# A minibinder against cyclic pyranopterin monophosphate synthase

An isoleucine projects from a helix of cyclic pyranopterin monophosphate synthase from Bradyrhizobium diazoefficiens. With a methionine one turn away, it forms a nonpolar patch bordered by mostly basic side chains. This site is the target of a 75-residue minibinder. The structures are computed, and each verdict on binding is predicted from a modelled interface rather than measured.

Target sequence: MARKPSKTRPSKAKSGPALTHIGATGEARMVDVSDKPATERLAVAEGRVLMTRATLDLIVSGNAKKGDVLGTARIAGIMAAKRTSELIPLCHPLALSKVTVDIEPDAKLPGCLVRASVKVTGPTGVEMEALTAVSVACLTIYDMIKAVERGVRIEGIHLVEKLGGKSGHYRA

Starting binder: GELDERQMDALLIGLKLIANGPDKPPPDPNDPYDPPMDRAEMEAAFDEVLEIAAQMGADDLYEAFMDLRESFRRQ

The predicted pose of the binder on its target:
């Protein structure tokens, strides 16, 4: 049986400045965003999966044992972005407008460059969603090729760009 | 909510089945998500995940699964 959402706000028993993320006993809390306006927000993150050229050639040629490595990892990243609030304890659930994960083989690394772009109209930014998409896509590539190469490295996961909200534009 | 969670779980199961493909190693008897699949079963799995993505209104997932399906069809 479905339960009605609670509309009760936390108590206003505080008598002075208090941290909004920490309750009276010091426990962590999600920020209450119920009064924040929904605005358009974008975040872009990227990361790299480094491997030998021989392993990369297997991915590109389609000779990896587990089907389409890059296509599978792309979907895993999109799904992870949509489930970020289940993984990152203080993230709010958000109905993401669009998640794009692009994975580009790069012979010069050698390896795969992974980039995620996440858009929402919502009360908080989507940096964690973009970072989570990249992270899970990288982990999926690792998992699908680990039988071929154990020394695969995931490096350089970081925020590339952020637009929207009151803090404005960020570009790495 | 809970419906989105069940749909996402179904997509994850579908993705695992599709990623293992028809020429995967013999199934691990202790992993209920590792059955062998022929190409007809692969197409059926794609039909299921695409229908779920459409019901969710998740155009990004729908398009990504369509791209993956096309890649398998070219093999």
């Amino acid at each position: 049986m479905a339960r009605k959402p609670s509309k009760t706000r936390p108590s206003k028993a505080k008598s002075g400045p208090a941290l909004t993320h920490i309750g009276a006993t010091g426990e962590a809390r999600m920020v209450d965003v119920s009064d924040k306006p929904a605005t358009e927000r974008l975040a872009v993150a990227e990361g790299r999966v480094l491997m030998t050229r021989a392993t990369l050639d297997l991915i590109v040629s389609g000779n990896a044992k587990k089907g389409d490595v890059l296509g599978t990892a792309r979907i895993a990243g999109i799904m992870a972005a949509k489930r970020t609030s289940e993984l990152i304890p203080l993230c709010h659930p958000l109905a993401l407008s669009k998640v794009t994960v692009d994975i580009e083989p790069d012979a010069k690394l050698p390896g795969c460059l992974v980039r995620a772009s996440v858009k929402v109209t919502g009360p908080t930014g989507v940096e964690m969603e973009a970072l989570t998409a990249v992270s899970v896509a990288c982990l999926t590539i690792y998992d699908m090729i680990k039988a071929v190469e154990r020394g695969v490295r995931i490096e350089g996961i970081h925020l590339v760009e952020k637009l929207g909200g009151k803090s404005g534009h960020y570009r790495a | 909510g809970e419906l989105d969670e069940r749909q996402m779980d179904a997509l994850l199961i579908g993705l695992k089945l599709i990623a293992n493909g028809p020429d995967k190693p013999p199934p691990d008897p202790n992993d209920p998500y590792d059955p062998p699949m022929d190409r007809a079963e692969m197409e059926a799995a794609f039909d299921e995940v695409l229908e779920i993505a459409a019901q969710m209104g998740a155009d990004d997932l729908y398009e990504a699964f369509m791209d993956l399906r096309e890649s398998f069809r070219r093999q």

In the starting design, binder residues L15, A64, F65 and L68 surround that isoleucine, target I75, while binder M8, L11 and L61 cover target M79. Around them, binder D9, D60 and D67 form salt bridges with target R83, K82 and R74, respectively. Each mutant of the binder is made from, and compared with, the best design so far, called the baseline.

## 1. Mutant D60→E

D60→E is predicted to diminish binding sharply. In the baseline, this aspartate in the binder's third helix lies against target I78, pairs with target K82 and hydrogen-bonds to the backbone of target V99. With glutamate, the binder has no reliable placement. Since the charge is unchanged, the extra methylene probably spoils a closely fitted geometry. The edit is dropped.

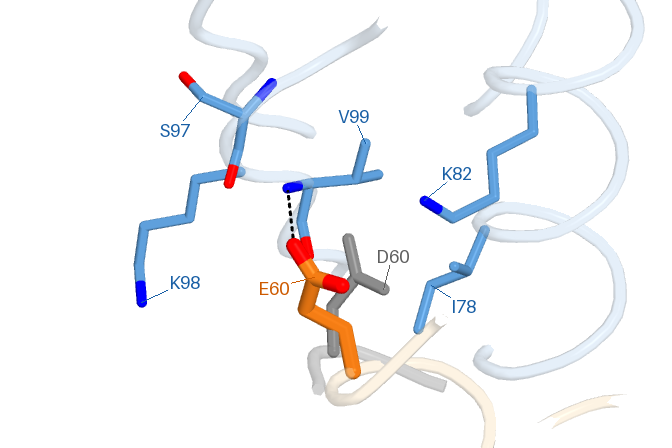
D60→E is shown with the old side chain in gray, the new one in orange, and target I78, K82, S97, K98 and V99 in blue. Here and below, any dashes link polar atoms that lie close in one sampled model; the text follows the consensus of the predictions, so the two can differ.

## 2. Mutant L61→Y + A64→Q

Together, L61→Y + A64→Q are predicted to diminish binding greatly. In the third helix, binder L61 nestles against target I78, M79 and K82, and binder A64 meets target I75. The mutant cannot be positioned with confidence. Larger, more polar side chains plausibly crowd this nonpolar patch, though neither edit can be blamed individually. The baseline stands.

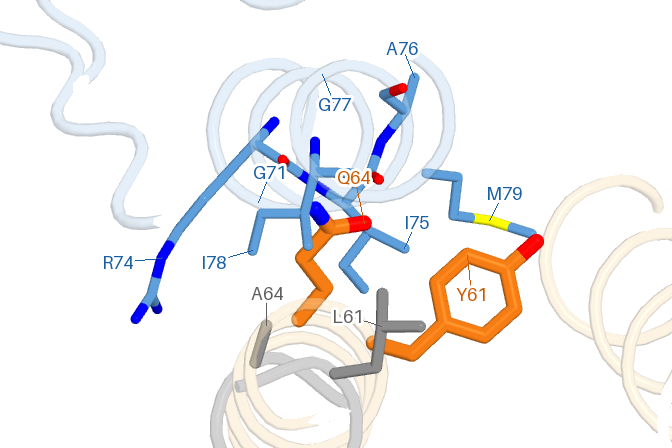
L61→Y + A64→Q is laid onto the baseline pose, beside target residues including I75, I78 and M79.

## 3. Mutant D4→Y + D23→S

The pair D4→Y + D23→S is predicted to boost binding. Neither aspartate has a lasting target contact. Afterward, Y4 in the binder's first helix grazes target K82, and S23 in a binder loop rests against target K65. Binder M8 also gains contact with target K82, while binder D60 loses its packing against target I78. The added contacts may account for the gain, but the two edits are not tested separately. Both enter the baseline.

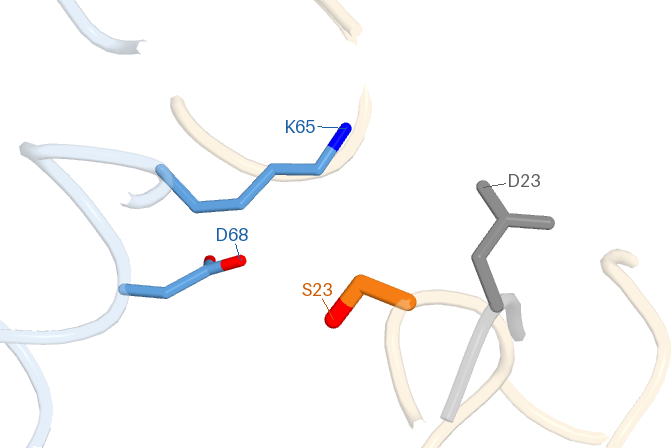
The D23→S edit appears with target K65 and D68.

## 4. Mutant Y4→W

Y4→W is predicted to diminish binding severely. Binder Y4 only brushes target K82, yet tryptophan leaves the complex without a dependable arrangement. The larger ring may be hard to accommodate, but so light a contact does not explain so large a loss. Tyrosine stays.

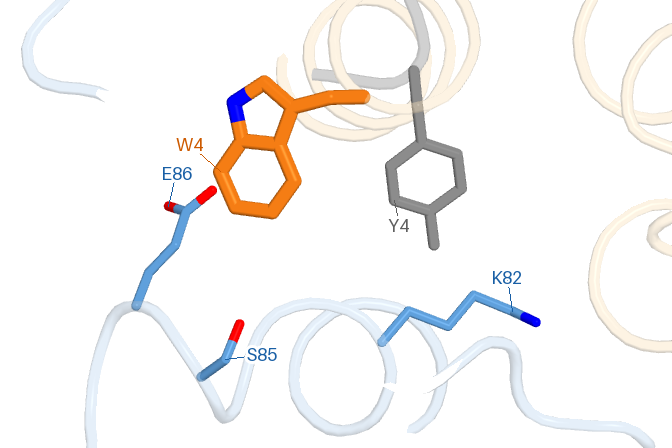
Y4→W is drawn with target K82, S85 and E86.

## 5. Mutant A64→W + F65→W

The double edit A64→W + F65→W is predicted to diminish binding by a wide margin. Both original binder residues touch target I75, and no convincing bound structure emerges once they are replaced. Tryptophan keeps the surface hydrophobic, so the likelier difficulty is excess bulk around an already enclosed isoleucine. Either edit or both could be responsible, and neither is kept.

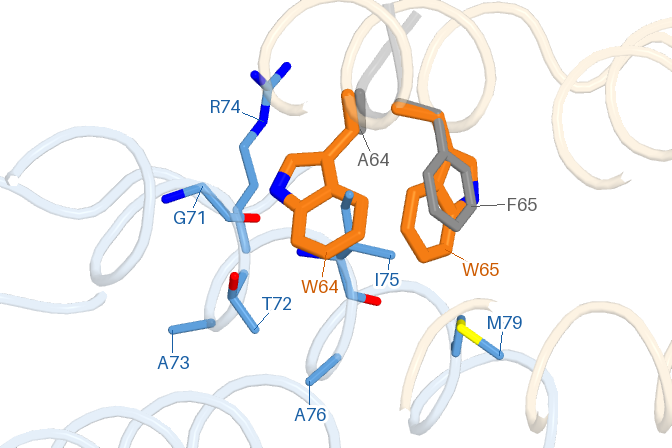
A64→W + F65→W is superimposed on the baseline pose, with target residues including T72, I75 and M79.

## 6. Mutant S23→N + D67→A

Combining S23→N + D67→A is predicted to diminish binding steeply. In the baseline, binder S23 lies against target K65, and binder D67 forms a salt bridge with target R74. The mutant's position is uncertain. Alanine cannot supply the charge that pairs with arginine, which suggests one cause, although the loop edit may also contribute. Both are set aside.

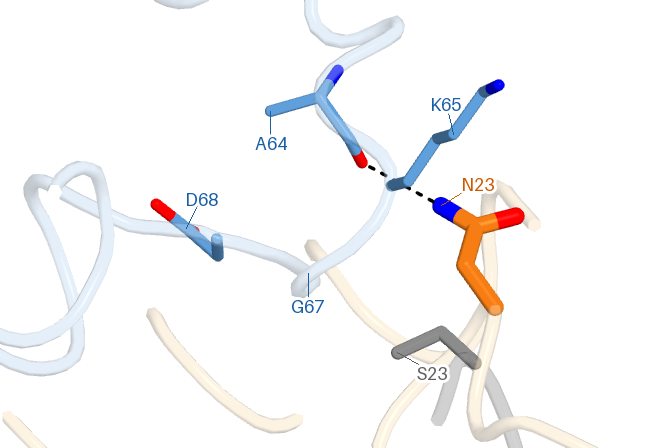
The S23→N edit is shown with target A64, K65, G67 and D68.

## 7. Mutant D9→F

In the first helix, D9→F is predicted to diminish binding strongly. The salt bridge from binder D9 to target R83 disappears, and phenylalanine finds no consistent partner. Binder M8 also loses contact with target K82. The missing charge need not be the cause, since a bulky ring here may disturb how the helix sits on the target. The baseline keeps D9.

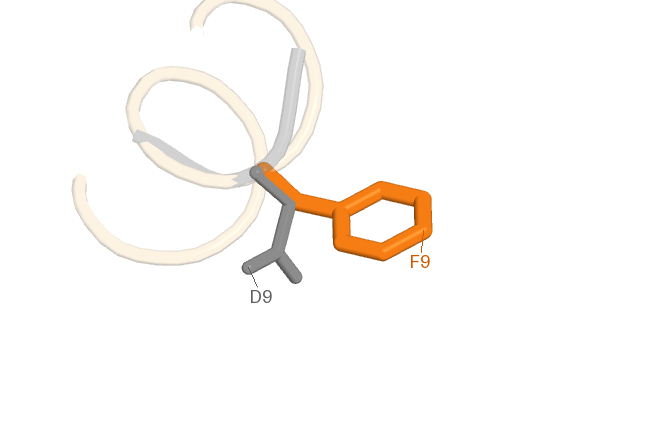
D9→F is shown with the old binder laid onto the new pose and no target residue near enough to draw.

## 8. Mutant D67→I

D67→I is predicted to diminish binding drastically. It removes the third-helix carboxylate that pairs with target R74, and the binder no longer settles into a credible pose. Because this edit comes alone, it shows that binder position 67 is sensitive in its own right. A branched hydrocarbon is presumably a poor partner for the arginine's charged tip. Aspartate is retained.

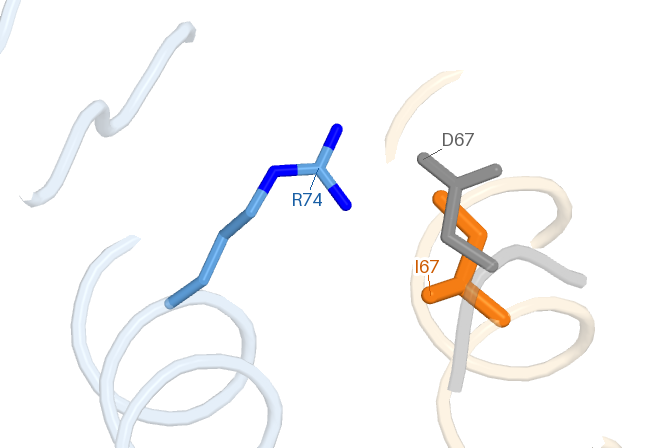
D67→I appears beside target R74.

## 9. Mutant D60→P

The edit D60→P is predicted to diminish binding greatly. Binder D60 engages both the charge of target K82 and the backbone of target V99, and no trustworthy complex is obtained with proline. Proline cannot reproduce those interactions and may also distort the third helix. Together with the glutamate result, this suggests that both the charge and the length of aspartate matter. The baseline is unchanged.

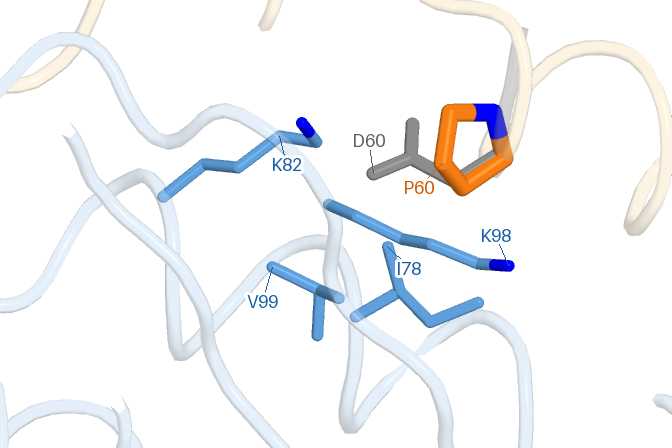
D60→P is overlaid on the baseline pose, with target I78, K82, K98 and V99.

## 10. Mutant P22→M

P22→M is predicted to boost binding. At the end of the binder's first helix, proline makes no sustained target contact, whereas methionine lightly touches target K66, G67 and D68. Binder S71, already hydrogen-bonded to target D68, now packs against it too. The flexible side chain may reach this target loop more easily, or removing proline may let the backbone adjust. M22 joins the baseline.

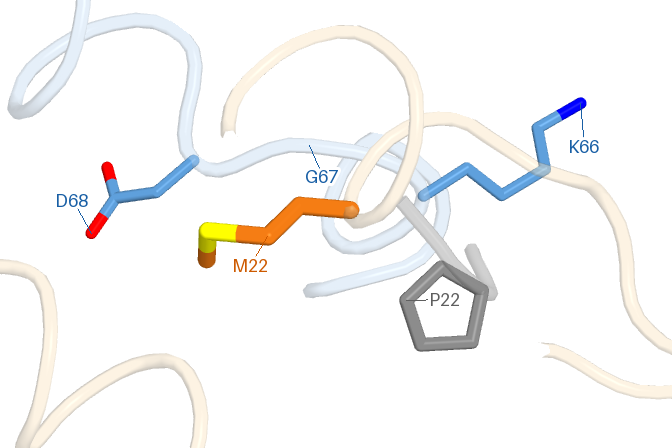
P22→M is shown near target K66, G67 and D68, with the old binder laid onto the new pose.

## 11. Mutant Y4→R

With Y4→R, predicted binding is essentially unchanged. The binder trades a glancing contact with target K82 for a positive charge near that same lysine. Like charges repel, but these flexible side chains may have enough room and solvent to soften the cost. The baseline keeps tyrosine.

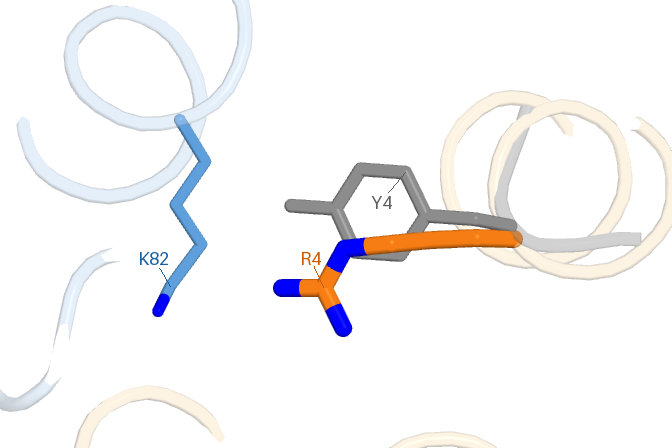
Y4→R is drawn next to target K82.

## 12. Mutant L11→Q + D67→N

L11→Q + D67→N is predicted to diminish binding sharply. Binder L11 ordinarily covers target M79, and binder D67 pairs with target R74; the mutant has no well-defined pose. Glutamine brings polarity to a nonpolar contact, while asparagine keeps roughly the shape of aspartate without its charge. The loss fits the other edits at position 67, but the share due to L11→Q is unknown. Neither edit is adopted.

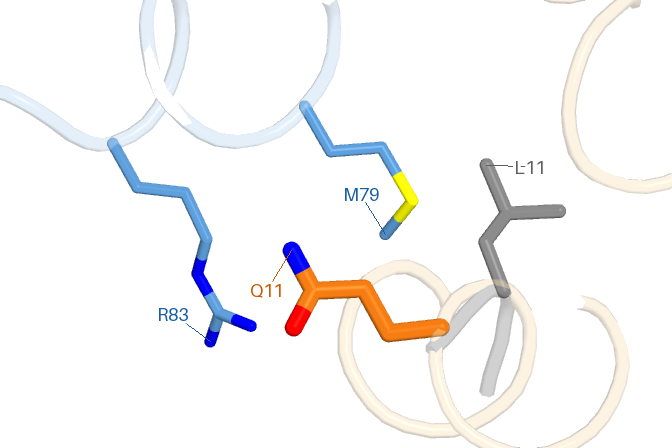
The L11→Q edit is laid onto the baseline pose, with target M79 and R83.

## 13. Mutant Y4→E

Y4→E is predicted to leave binding about the same. Tyrosine's faint contact with target K82 goes, and glutamate forms no stable replacement despite its complementary charge. Binder S71 also stops packing against target D68. Tolerance of either charge suggests that position 4 contributes little directly. The edit is not carried forward.

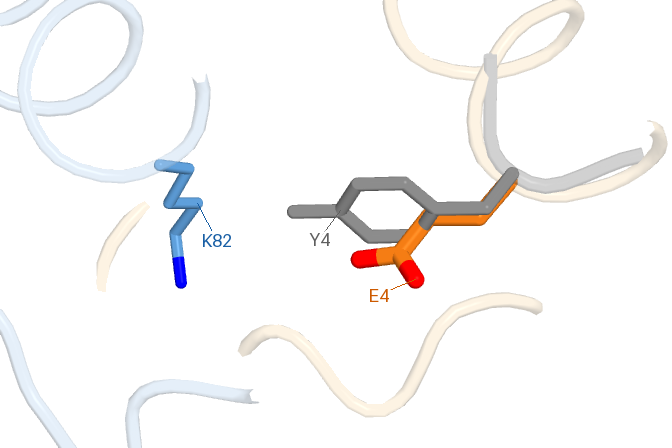
Y4→E appears with target K82.

## 14. Mutant P25→E

In the binder's loop, P25→E is predicted to boost binding. Proline has no regular target partner, but glutamate lies along target K66 and forms a salt bridge with it. Neighbouring binder K24 gains a hydrogen bond to the backbone of target G62. An acid suits this lysine-bearing target loop, and freeing the binder's backbone from proline may help the two loops meet. E25 becomes part of the baseline.

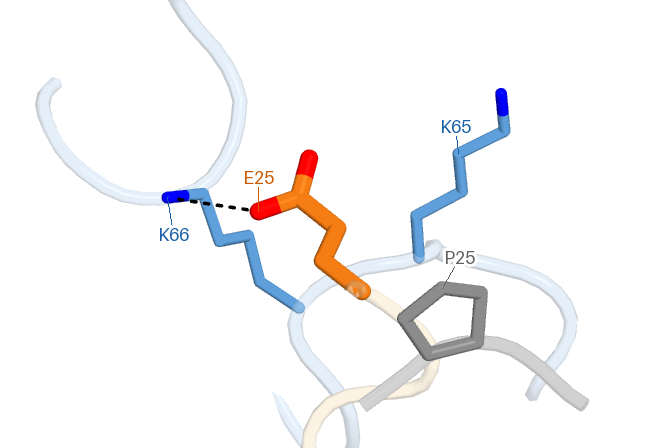
P25→E is shown beside target K65 and K66.

## 15. Mutant D9→G + L12→A

After D9→G + L12→A, predicted binding holds roughly level. Binder position 9 gives up its salt bridge to target R83 and retains only a light touch. Binder A12, like the leucine before it, skims target M79 and R83. The bridge thus seems dispensable, at least in this pairing, which points toward bulk as the trouble with D9→F. The baseline remains in place.

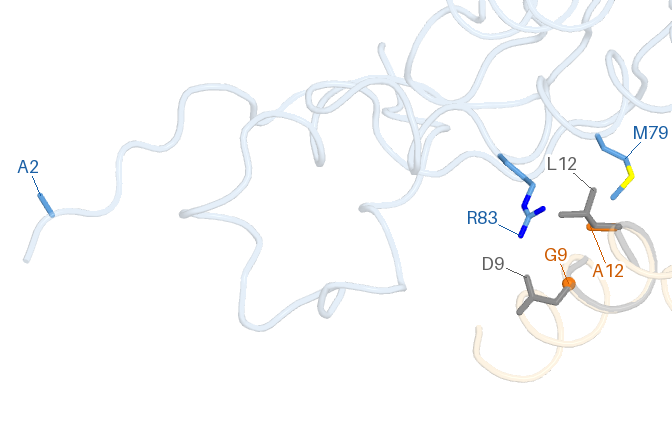
D9→G + L12→A is drawn with target A2, M79 and R83.

## 16. Mutant S71→K

S71→K is predicted to make little difference to binding. In the third helix, serine's hydrogen bond to target D68 gives way to a lysine that packs against that aspartate and forms a salt bridge. Binder E25 gains contact with target K65, and binder A64 with target R74. The cost of desolvating and ordering a long side chain may offset these additions. Serine stays.

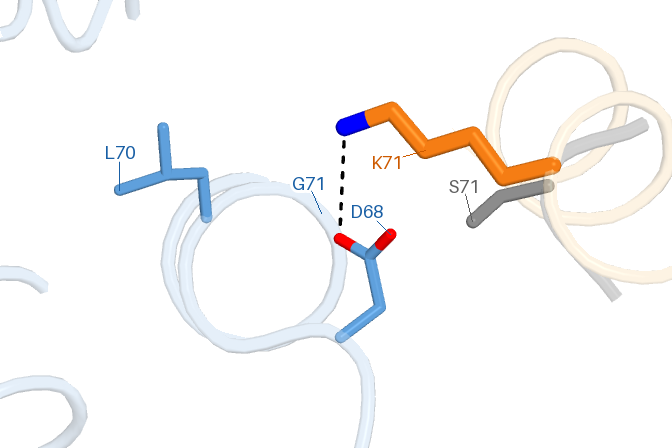
S71→K appears with target D68, L70 and G71.

## What the target asks of a binder

The best design overall is mutant 14, which carries D4→Y + P22→M + D23→S + P25→E and is predicted to bind far better than the start, with a confidently modelled interface.

Final binder: GELYERQMDALLIGLKLIANGMSKEPPDPNDPYDPPMDRAEMEAAFDEVLEIAAQMGADDLYEAFMDLRESFRRQ

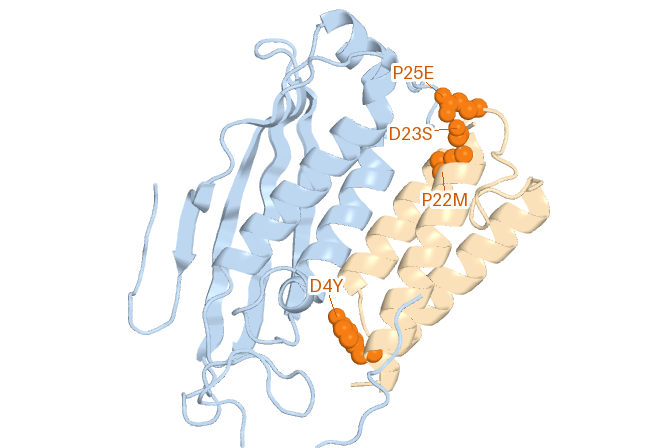
The final complex shows the target in pale blue and the binder in pale orange, with side chains that differ from the start as orange spheres.

The predictions favor a closely fitted nonpolar centre. Binder L15, A64, F65 and L68 enclose target I75, binder M8 and L11 cover target M79, and binder L61 meets target I78 and K82. Paired edits that bring extra bulk or polarity into this centre fare badly.

Beside it, they favor two aspartates: binder D60 for target K82 and the V99 backbone, and binder D67 for target R74. Even glutamate is a poor substitute at position 60. Other salt bridges appear to matter less, since binder position 9 tolerates glycine alongside L12→A, and position 71 serves target D68 about equally with serine or lysine.

The predicted gains all involve the binder segment facing the target loop from G62 to D68. The favored combination is methionine at binder position 22, serine at 23 and glutamate at 25. In the final model, binder S23 and K24 hydrogen-bond to that loop's backbone while binder E25 pairs with target K66. Binder position 4 accepts tyrosine, arginine or glutamate. The predictions argue against tryptophan there, phenylalanine at position 9, and giving up either D60 or D67.